# Antibody recognition of a formyl transferase N-terminal domain-containing protein

The target is a formyl transferase N-terminal domain-containing protein: MVQQWEGDWILSFKSDFILAPDVITKARRGAINFHPAPVKYRGIGGYQYAIDNKDTNFGVTCHYIDSQIDHGNIIKVTEFGIISGETPESLMSRTAAYALSLFHEISARIRNAQEIPHVNIQWLGKLYTRTQLSTYLSCRKKRSTA

The starting Fv, with heavy (HC) and light (LC) chains each numbered sequentially: VH: DVQLQESGPSLVKPSQTLSLTCSVTGDPEDVESLSWIRKFPGNRLEYMGFVNYEDKTNYNPSLKSRISITRDTSKNQYYLDLNSVTTEDTATYYCANGVGEYWGQGTLVTVSA VL: DIVLTQSPATLSVTPGNSVSLSCRASQSVNYQLHWYQQKSHESPRLLIKYANQSISGIPSRFSGSGSGTDFTLSINSVETEDFGMYFCQQRTIGETTFGGGTKLEIK

Predicted complex (target, then binder):
């Protein structure tokens, strides 16, 4: 888990760590999250879906944290190629490395009082929930044993 | 495509609880979060709070002691309860999704003795 | 509390002319500012999200600009159906608030 204060900003990684509510409310300039998936995969399970869909690219989406929705205004997307023989586990590890690289880029811009990117990119697709992933994995296991 | 519709009483007495329902039709999975907003006489809008697909809530601090927003996924319904109402709670009440793309038609609630 | 101040309170315009509506935040909201239209006896309608992003089904004569504390909604060549109330809204991690509105009326 990486949580860093940068001049009244909060920067967080959403997937494995939940920020304390009182820490979040101290983000006077804003709060930014690094979602370990491209815009196509809102929610959870993107690694498994991308592998099964035979996607060619994956990514990390940097976005503002919104009070009402999980996936707020997009700041920047980093895309990278999915490699031959990739598994959900290896994709997760590689995605974490790209997320860290993007984190360092954005935090450096904040530290140096540089402009934070603003792109005209919107989230795509549906929200993938925990219930949907559980059902998907159950059905996927049946196909594998057949 | 999402359609939202508010329902509930149009008249509530002071000190009672105002209870409203927002019913969702169309594609209810497109509602990531559901917010309640009210419009006072004089065209002032006030954000009241939301509940999201994980049952997390966030309430306007001015209402926090009196408000409850809940949902029932089996009925595709969202609920607003506002306790201990006064005449100052007279307003048109709206439900809307968190992005603000879909709004209900609004329901006027009058609080009067 | 983040206060959104809209100006002018009322704007009279002849159809065909262009107008700009102002929204100023008491502290930075980055790009997390949204614009709504509300005509008489109707529900609010989202026009612009995140300061400048278009909404499907909204005429292209509506556009948004600005960031931080100063935001503008522009209507190029106002049409008669555009008259009504216009509200800005901010949604940041700590709160959601609305501006007081600008009434756009026929001159």
């Amino acid at each position: 888990m990486v949580q860093q204060w940068e001049g009244d900003w909060i920067l967080s990684f959403k997937s494995d760590f939940i920020l304390a509510p009182d820490v979040i409310t101290k983000a006077r300039r804003g709060a930014i999250n690094f979602h370990p998936a491209p815009v196509k995969y809102r929610g959870i399970g993107g690694y498994q879906y991308a592998i099964d869909n035979k996607d060619t690219n994956f990514g990390v989406t940097c976005h503002y944290i919104d009070s009402q929705i999980d996936h707020g205004n997009i700041i920047k997307v980093t895309e990278f190629g999915i490699i031959s023989g990739e598994t959900p586990e290896s994709l997760m590890s590689r995605t974490a490395a790209y997320a860290l690289s993007l984190f360092h880029e954005i935090s450096a811009r904040i530290r140096n009082a540089q402009e934070i990117p603003h792109v005209n990119i919107q989230w795509l697709g549906k929200l993938y929930t925990r219930t949907q992933l559980s059902t998907y994995l159950s059905c996927r296991k049946k196909r594998s044993t057949a | 495509d999402v359609q939202l519709q508010e329902s509930g009483p149009s008249l509530v007495k002071p000190s009672q609880t105002l209870s409203l329902t927002c019913s969702v039709t169309g594609d209810p999975e497109d509602v990531e979060s559901l917010s309640w907003i009210r419009k006072f006489p004089g065209n002032r809008l006030e954000y009241m709070g939301f509940v999201n697909y994980e049952d997390k809530t966030n309430y306007n601090p001015s209402l926090k002691s009196r408000i409850s927003i809940t949902r029932d996924t089996s009925k595709n319904q969202y609920y607003l309860d506002l306790n201990s109402v006064t005449t100052e709670d007279t307003a048109t009440y709206y439900c809307a999704n968190g992005v603000g793309e879909y709004w209900g038609q609004g329901t006027l609630v009058t609080v009067s003795a | 509390d983040i206060v959104l101040t809209q100006s002018p309170a009322t704007l009279s315009v002849t159809p065909g002319n262009s107008v700009s509506l102002s929204c100023r935040a008491s502290q930075s909201v980055n790009y997390q500012l949204h614009w709504y239209q509300q005509k008489s006896h109707e529900s609010p309608r989202l026009l612009i999200k995140y300061a400048n992003q278009s909404i499907s089904g909204i005429p292209s004569r509506f556009s948004g600009s600005g960031s931080g504390t100063d935001f503008t909604l522009s209507i190029n060549s106002v049409e008669t159906e555009d008259f009504g109330m216009y509200f800005c809204q901010q949604r940041t991690i700590g709160e959601t608030t609305f501006g007081g509105g600008t009434k756009l009326e026929i001159k």

Every structure and effect described here is a computed prediction, not a measurement.

## Around the target's Asp66–Gln68 loop

The first variant combines HC F50S with LC R91E, T92E and I93P, and predicted binding is greatly reduced. In the starting design, HC Phe50 rests against target Ser67 and Gln68, LC Arg91 forms a salt bridge with target Asp66, LC Thr92 hydrogen-bonds through its backbone to target Ser67, and LC Ile93 lies against target Ile24 and Ala31. The variant cannot be placed reliably on the target, so its contacts are unknown. Glutamate could repel Asp66 and proline could distort the binder's loop, but no single mutation can be blamed.

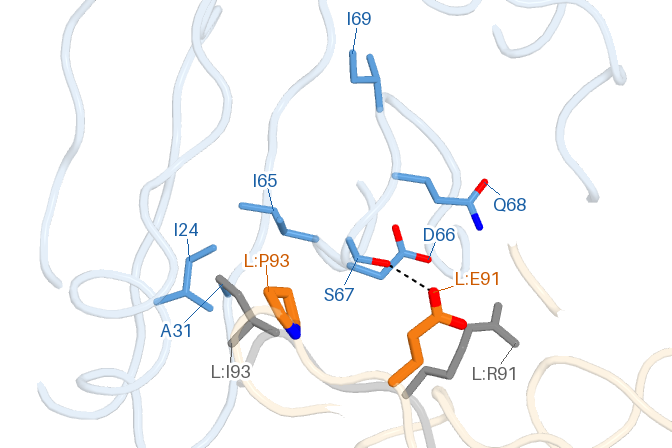
LC I93P and R91E near target Ile24, Ala31 and Asp66 to Gln68, with old side chains in gray, new ones in orange and target residues in blue. These views use one predicted model apiece and draw its polar contacts as dashes; the description keeps to bonds found in a majority of the models.

HC S33T, in CDR-H1, improves predicted binding. Threonine keeps serine's hydrogen bond to the backbone of target Gln68 and also packs against that residue. Its extra methyl group probably adds contact without sacrificing the hydroxyl. This variant becomes the current lead.

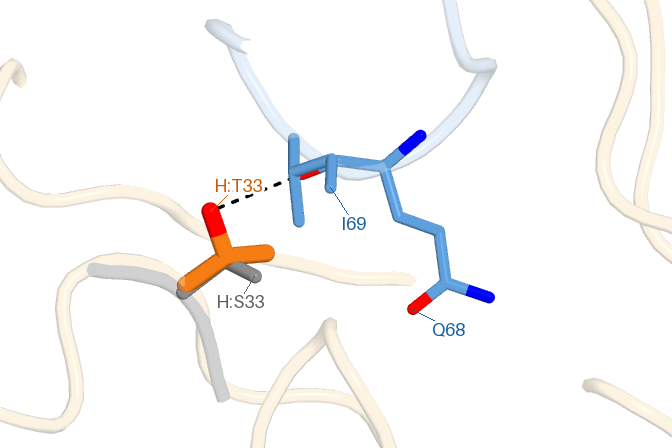
HC S33T beside target Gln68 and Ile69.

## The third CDR loops

With HC K56E and V99S plus LC T92R and G94Y, predicted binding is improved again. In CDR-L3, Tyr94 replaces a glycine that hardly reached the target. It contacts target Ile18, Pro21, Ile24 and Ser67 and forms hydrogen bonds with the Leu19 backbone and Gln68. LC Arg92 trades threonine's bonds to target Ser67 for bonds to the backbone of Ala27 and Arg28, a suitable role for a long hydrogen-bond donor.

HC Glu56 settles against target Ile18, where lysine only grazed Phe17, while HC Ser99 gives up most of valine's contact with target Ile69. The gain belongs to the set, and all four mutations are carried forward.

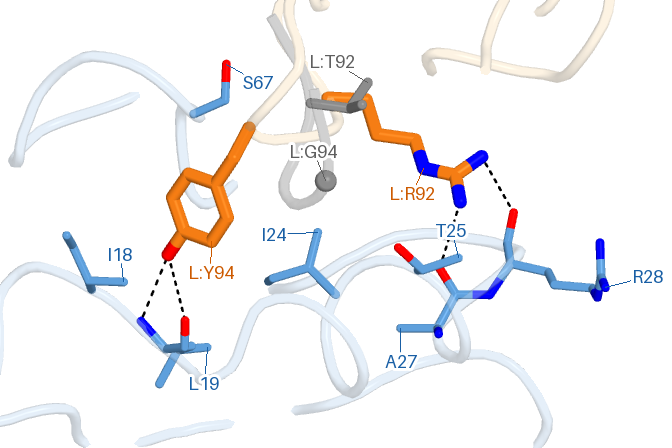
LC G94Y and T92R near target Ile18, Leu19, Ile24, Ala27 and Arg28, with the old binder laid onto the new pose.

LC I93L reduces predicted binding. Isoleucine touches target Ile24 and makes a backbone hydrogen bond to Ser67, whereas leucine lies against target Gly30 instead. Nearby LC Arg91 also loses its backbone bonds to target Ser67, which suggests that the change in branching shifts the loop in this variant.

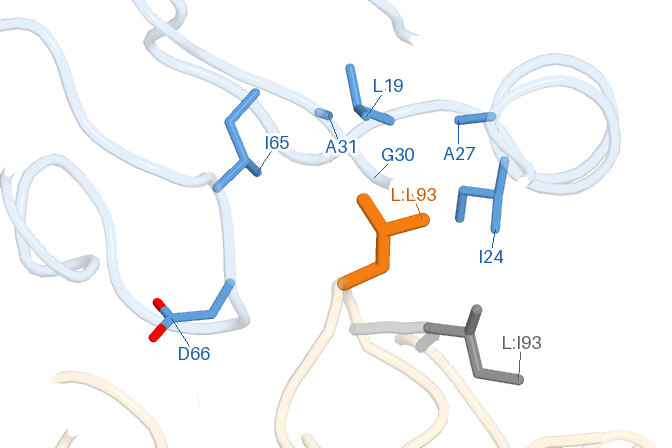
LC I93L among target Ile24, Ala27, Gly30 and Ala31.

After LC Y94A, predicted binding is essentially unchanged. Alanine retains contact with target Pro21 and gains a backbone hydrogen bond to Thr25, but loses tyrosine's other contacts. HC Thr33 and Ser35 pick up contacts with target Gln68, perhaps in compensation. The ring thus appears dispensable despite its broad footprint, although the current lead keeps it.

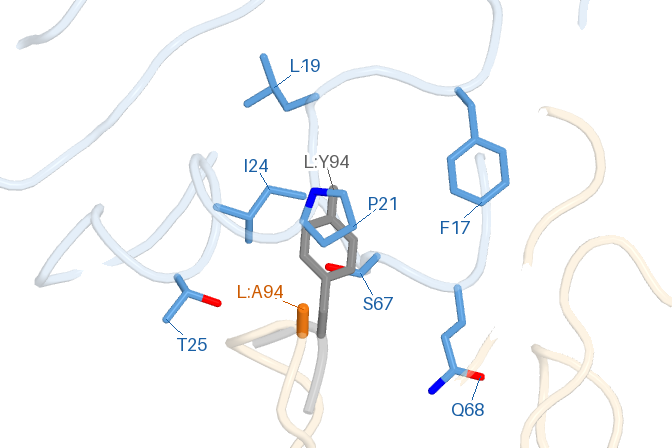
LC Y94A near target Pro21, Ile24, Thr25 and Ser67.

The CDR-H3 mutation HC S99K leaves predicted binding reduced. Lysine packs against target Ile69, which serine scarcely reaches, but it also brings a positive charge close to target Arg42. Repulsion probably outweighs the added packing, and serine stays.

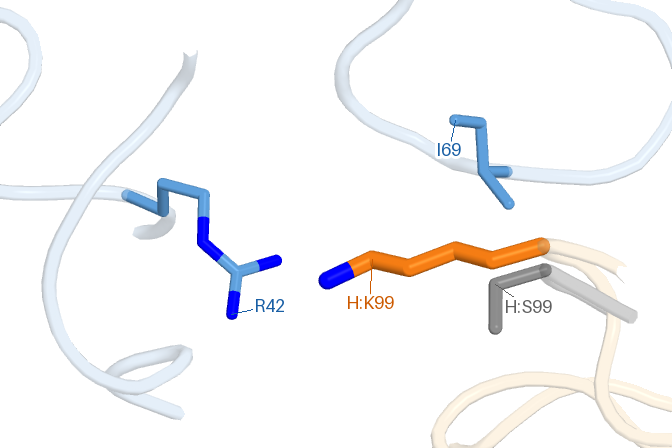
HC S99K beside target Arg42 and Ile69.

Pairing HC D30E with LC I93L also reduces predicted binding. Neither aspartate nor glutamate at HC position 30 makes lasting contact with the target. This time LC Leu93 preserves isoleucine's contacts with target Ile24 and Ser67. As with I93L alone, however, LC Arg91 loses its backbone bonds to target Ser67 and LC Tyr50 loses its packing against target Asp66, so the cost may arise at these other residues.

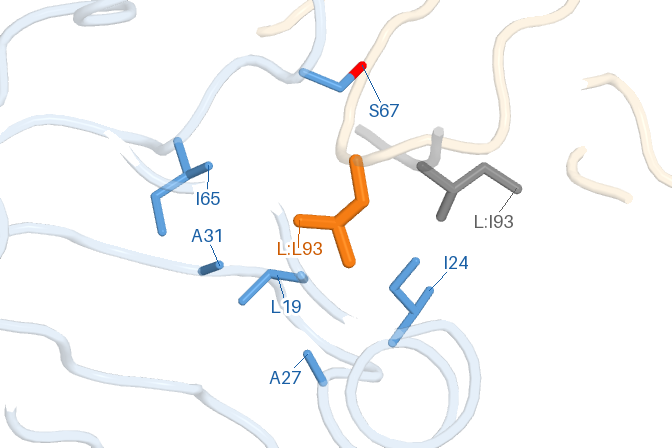
LC I93L near target Leu19, Ile24, Ala31 and Ser67.

## Contacts at target His118 and Asp70

LC Y31A, in CDR-L1, sharply reduces predicted binding. Tyrosine lies against target His118, while alanine only brushes His118 and Asn73. A new hydrogen bond from LC Gln53 to target Asn73 does not make up the difference. The histidine seems to need a broad partner, and this tyrosine matters far more than LC Tyr94 despite touching less of the target.

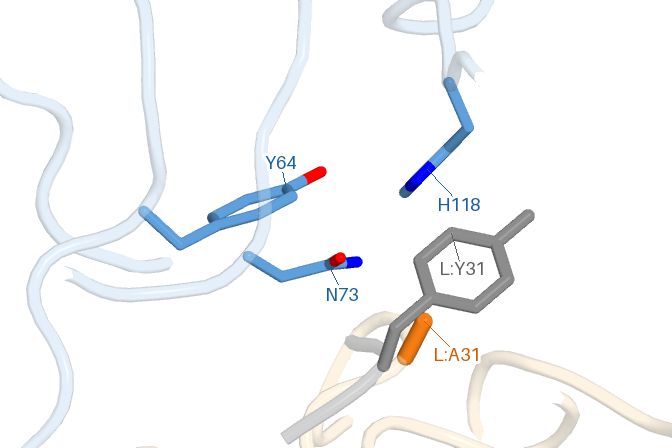
LC Y31A beside target Tyr64, Asn73 and His118.

When HC S35R and Y53R are made together, predicted binding is greatly reduced. HC Tyr53 hydrogen-bonds to target Asp70 and packs against Leu127. Arginine forms no salt bridge with that aspartate and merely skims target Leu127, Thr129 and Gln132. HC Arg35 gains a hydrogen bond to target Ser67, where serine only grazed Gln68, but HC Thr33 loses its bond to the target's Gln68 backbone. Either arginine, or both, could be responsible.

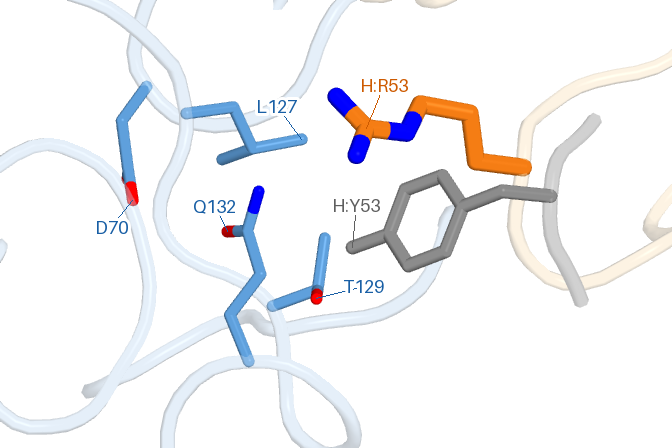
HC Y53R near target Asp70, Leu127, Thr129 and Gln132.

## CDR-L3 and the surrounding loops

The combination of LC I93L and E95T improves predicted binding. LC Leu93 keeps the backbone hydrogen bond to target Ser67 but lacks isoleucine's packing against Ile24, and neither residue at LC position 95 holds a steady contact. The contacts therefore do not explain the gain.

Because I93L alone was unfavorable in the same lead, the comparison points to E95T, at least alongside leucine. Removing the charge may help the loop settle, and LC Arg91 does keep its bonds to target Ser67 here. Both mutations enter the current lead.

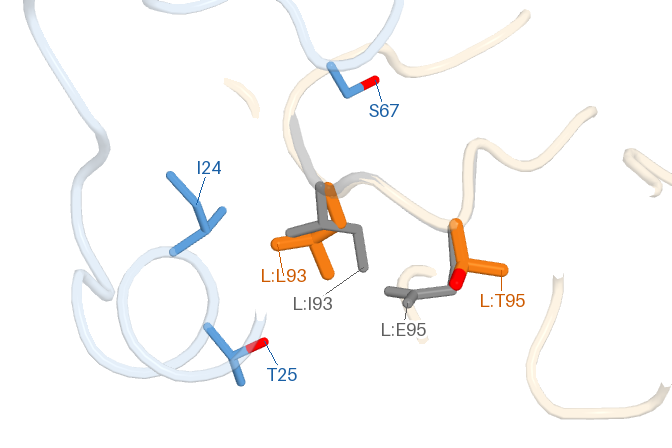
LC I93L and E95T with target Ile24, Thr25 and Ser67.

A variant carrying HC E29D, E56Q and T57R with LC N30H shows reduced predicted binding. HC Asp29 keeps the hydrogen bond to target Gln132, and LC His30 reproduces asparagine's contacts with target Trp9, Tyr64 and the Arg29 backbone. HC Gln56, however, loosens the packing against target Ile18, and HC Arg57 loses threonine's faint touch there. HC Asn52 also parts from target Phe17, and LC Arg92 stops packing against target Arg28. Poorer coverage of the hydrophobic Phe17–Ile18 patch is one plausible cause.

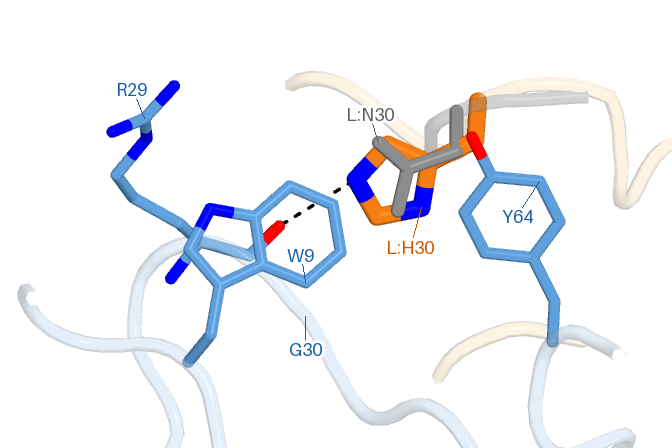
LC N30H beside target Trp9, Arg29, Gly30 and Tyr64.

With LC Q53R and L93F, predicted binding is strongly reduced. In CDR-L2, Arg53 exchanges glutamine's packing against target Gln122 for contacts with His118, Asn120 and the Val119 backbone. LC Phe93 keeps the backbone bond to target Ser67, while its neighbor Arg92 loses packing against target Arg28. The contacts do not readily account for so large a loss, and the two mutations are not tested separately.

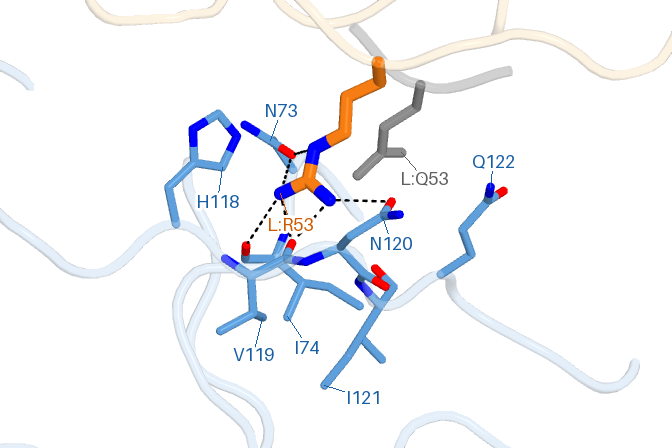
LC Q53R near target His118, Val119, Asn120 and Gln122.

## The aromatic residues of CDR-H2 and CDR-L1

HC Y53S reduces predicted binding. Serine retains a hydroxyl group but loses the hydrogen bond to target Asp70 and most of the contact with Leu127 and Thr129. HC Glu32 also loses its bond to the target's Asp70 backbone. Tyrosine's ring probably supplies both a packing surface and the reach that its hydroxyl needs.

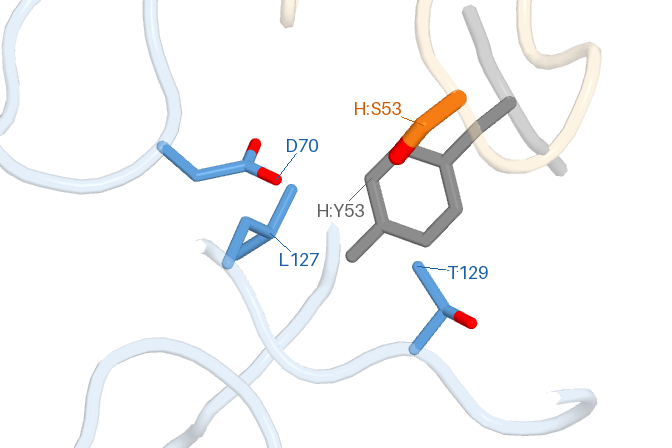
HC Y53S beside target Asp70, Leu127 and Thr129.

Introducing LC Y31S together with R92L greatly reduces predicted binding. LC Ser31 hydrogen-bonds to target Asn73 but no longer covers His118. LC Leu92 touches target Gly30, and its nonpolar side chain cannot replace arginine's bonds to the backbone of target Ala27 and Arg28. Across the interface, HC Glu29, Glu32 and Thr33 lose hydrogen bonds as well. The result agrees with Y31A, although the share due to R92L is unknown.

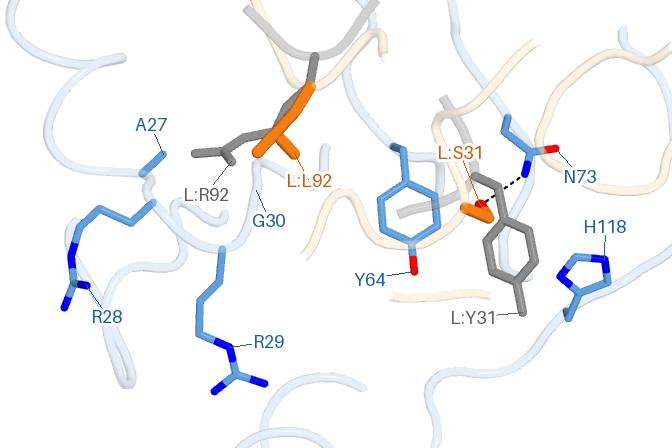
LC R92L and Y31S near target Ala27, Arg28, Gly30, Asn73 and His118.

For HC F50S on its own, predicted binding is reduced. Phenylalanine spans target Phe17, Ile18 and Gln68, whereas serine maintains no contact, and HC Asn52 also comes away from target Phe17. A small polar residue apparently leaves this largely hydrophobic surface uncovered, so the current lead keeps phenylalanine.

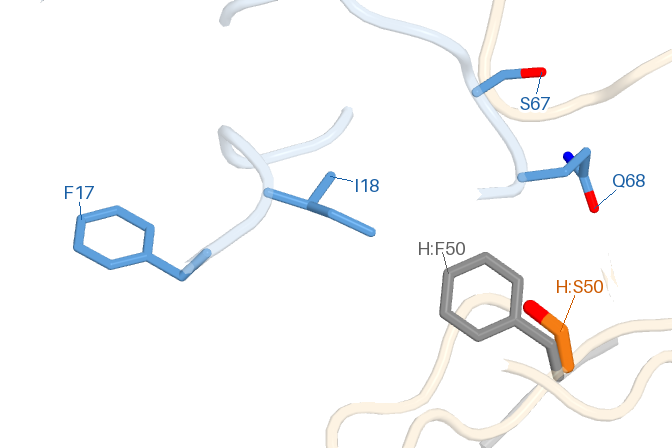
HC F50S near target Phe17, Ile18, Ser67 and Gln68.

## The assembled interface

The best design carries HC S33T, K56E and V99S with LC T92R, I93L, G94Y and E95T. Its predicted binding is greatly improved over the start, and its interface is modelled with confidence.

Its sequence is: VH: DVQLQESGPSLVKPSQTLSLTCSVTGDPEDVETLSWIRKFPGNRLEYMGFVNYEDETNYNPSLKSRISITRDTSKNQYYLDLNSVTTEDTATYYCANGSGEYWGQGTLVTVSA VL: DIVLTQSPATLSVTPGNSVSLSCRASQSVNYQLHWYQQKSHESPRLLIKYANQSISGIPSRFSGSGSGTDFTLSINSVETEDFGMYFCQQRRLYTTTFGGGTKLEIK

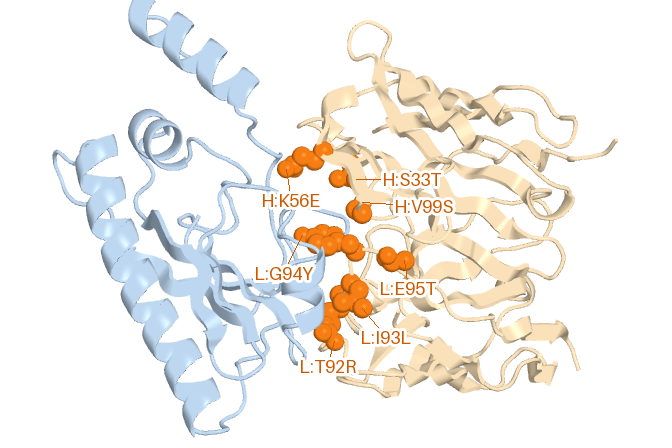
The whole final complex, with the target in pale blue, the binder in pale orange and side chains that differ from the start as orange spheres.

The predictions favor a binder that holds the target's Asp66–Asp70 loop with polar contacts. LC Arg91 and Tyr50 engage target Asp66, the CDR-L3 backbone bonds to target Ser67, and threonine is preferred to serine at HC position 33, beside target Gln68. Around this loop they favor aromatic side chains: LC Tyr31 against target His118, HC Tyr53 at target Asp70 and Leu127, and HC Phe50 over target Phe17 and Ile18.

A long hydrogen-bond donor at LC position 92 and glutamate at HC position 56 are supported only as part of a group. Leucine at LC position 93 is favored only with threonine at 95, while LC position 94 accepts either tyrosine or alanine.

The predictions disfavor shrinking LC Tyr31, HC Phe50 or HC Tyr53, and disturbing the CDR-L3 backbone at target Ser67. They also argue against a positive charge at HC position 99, close to target Arg42, which already has an acidic partner in HC Glu32.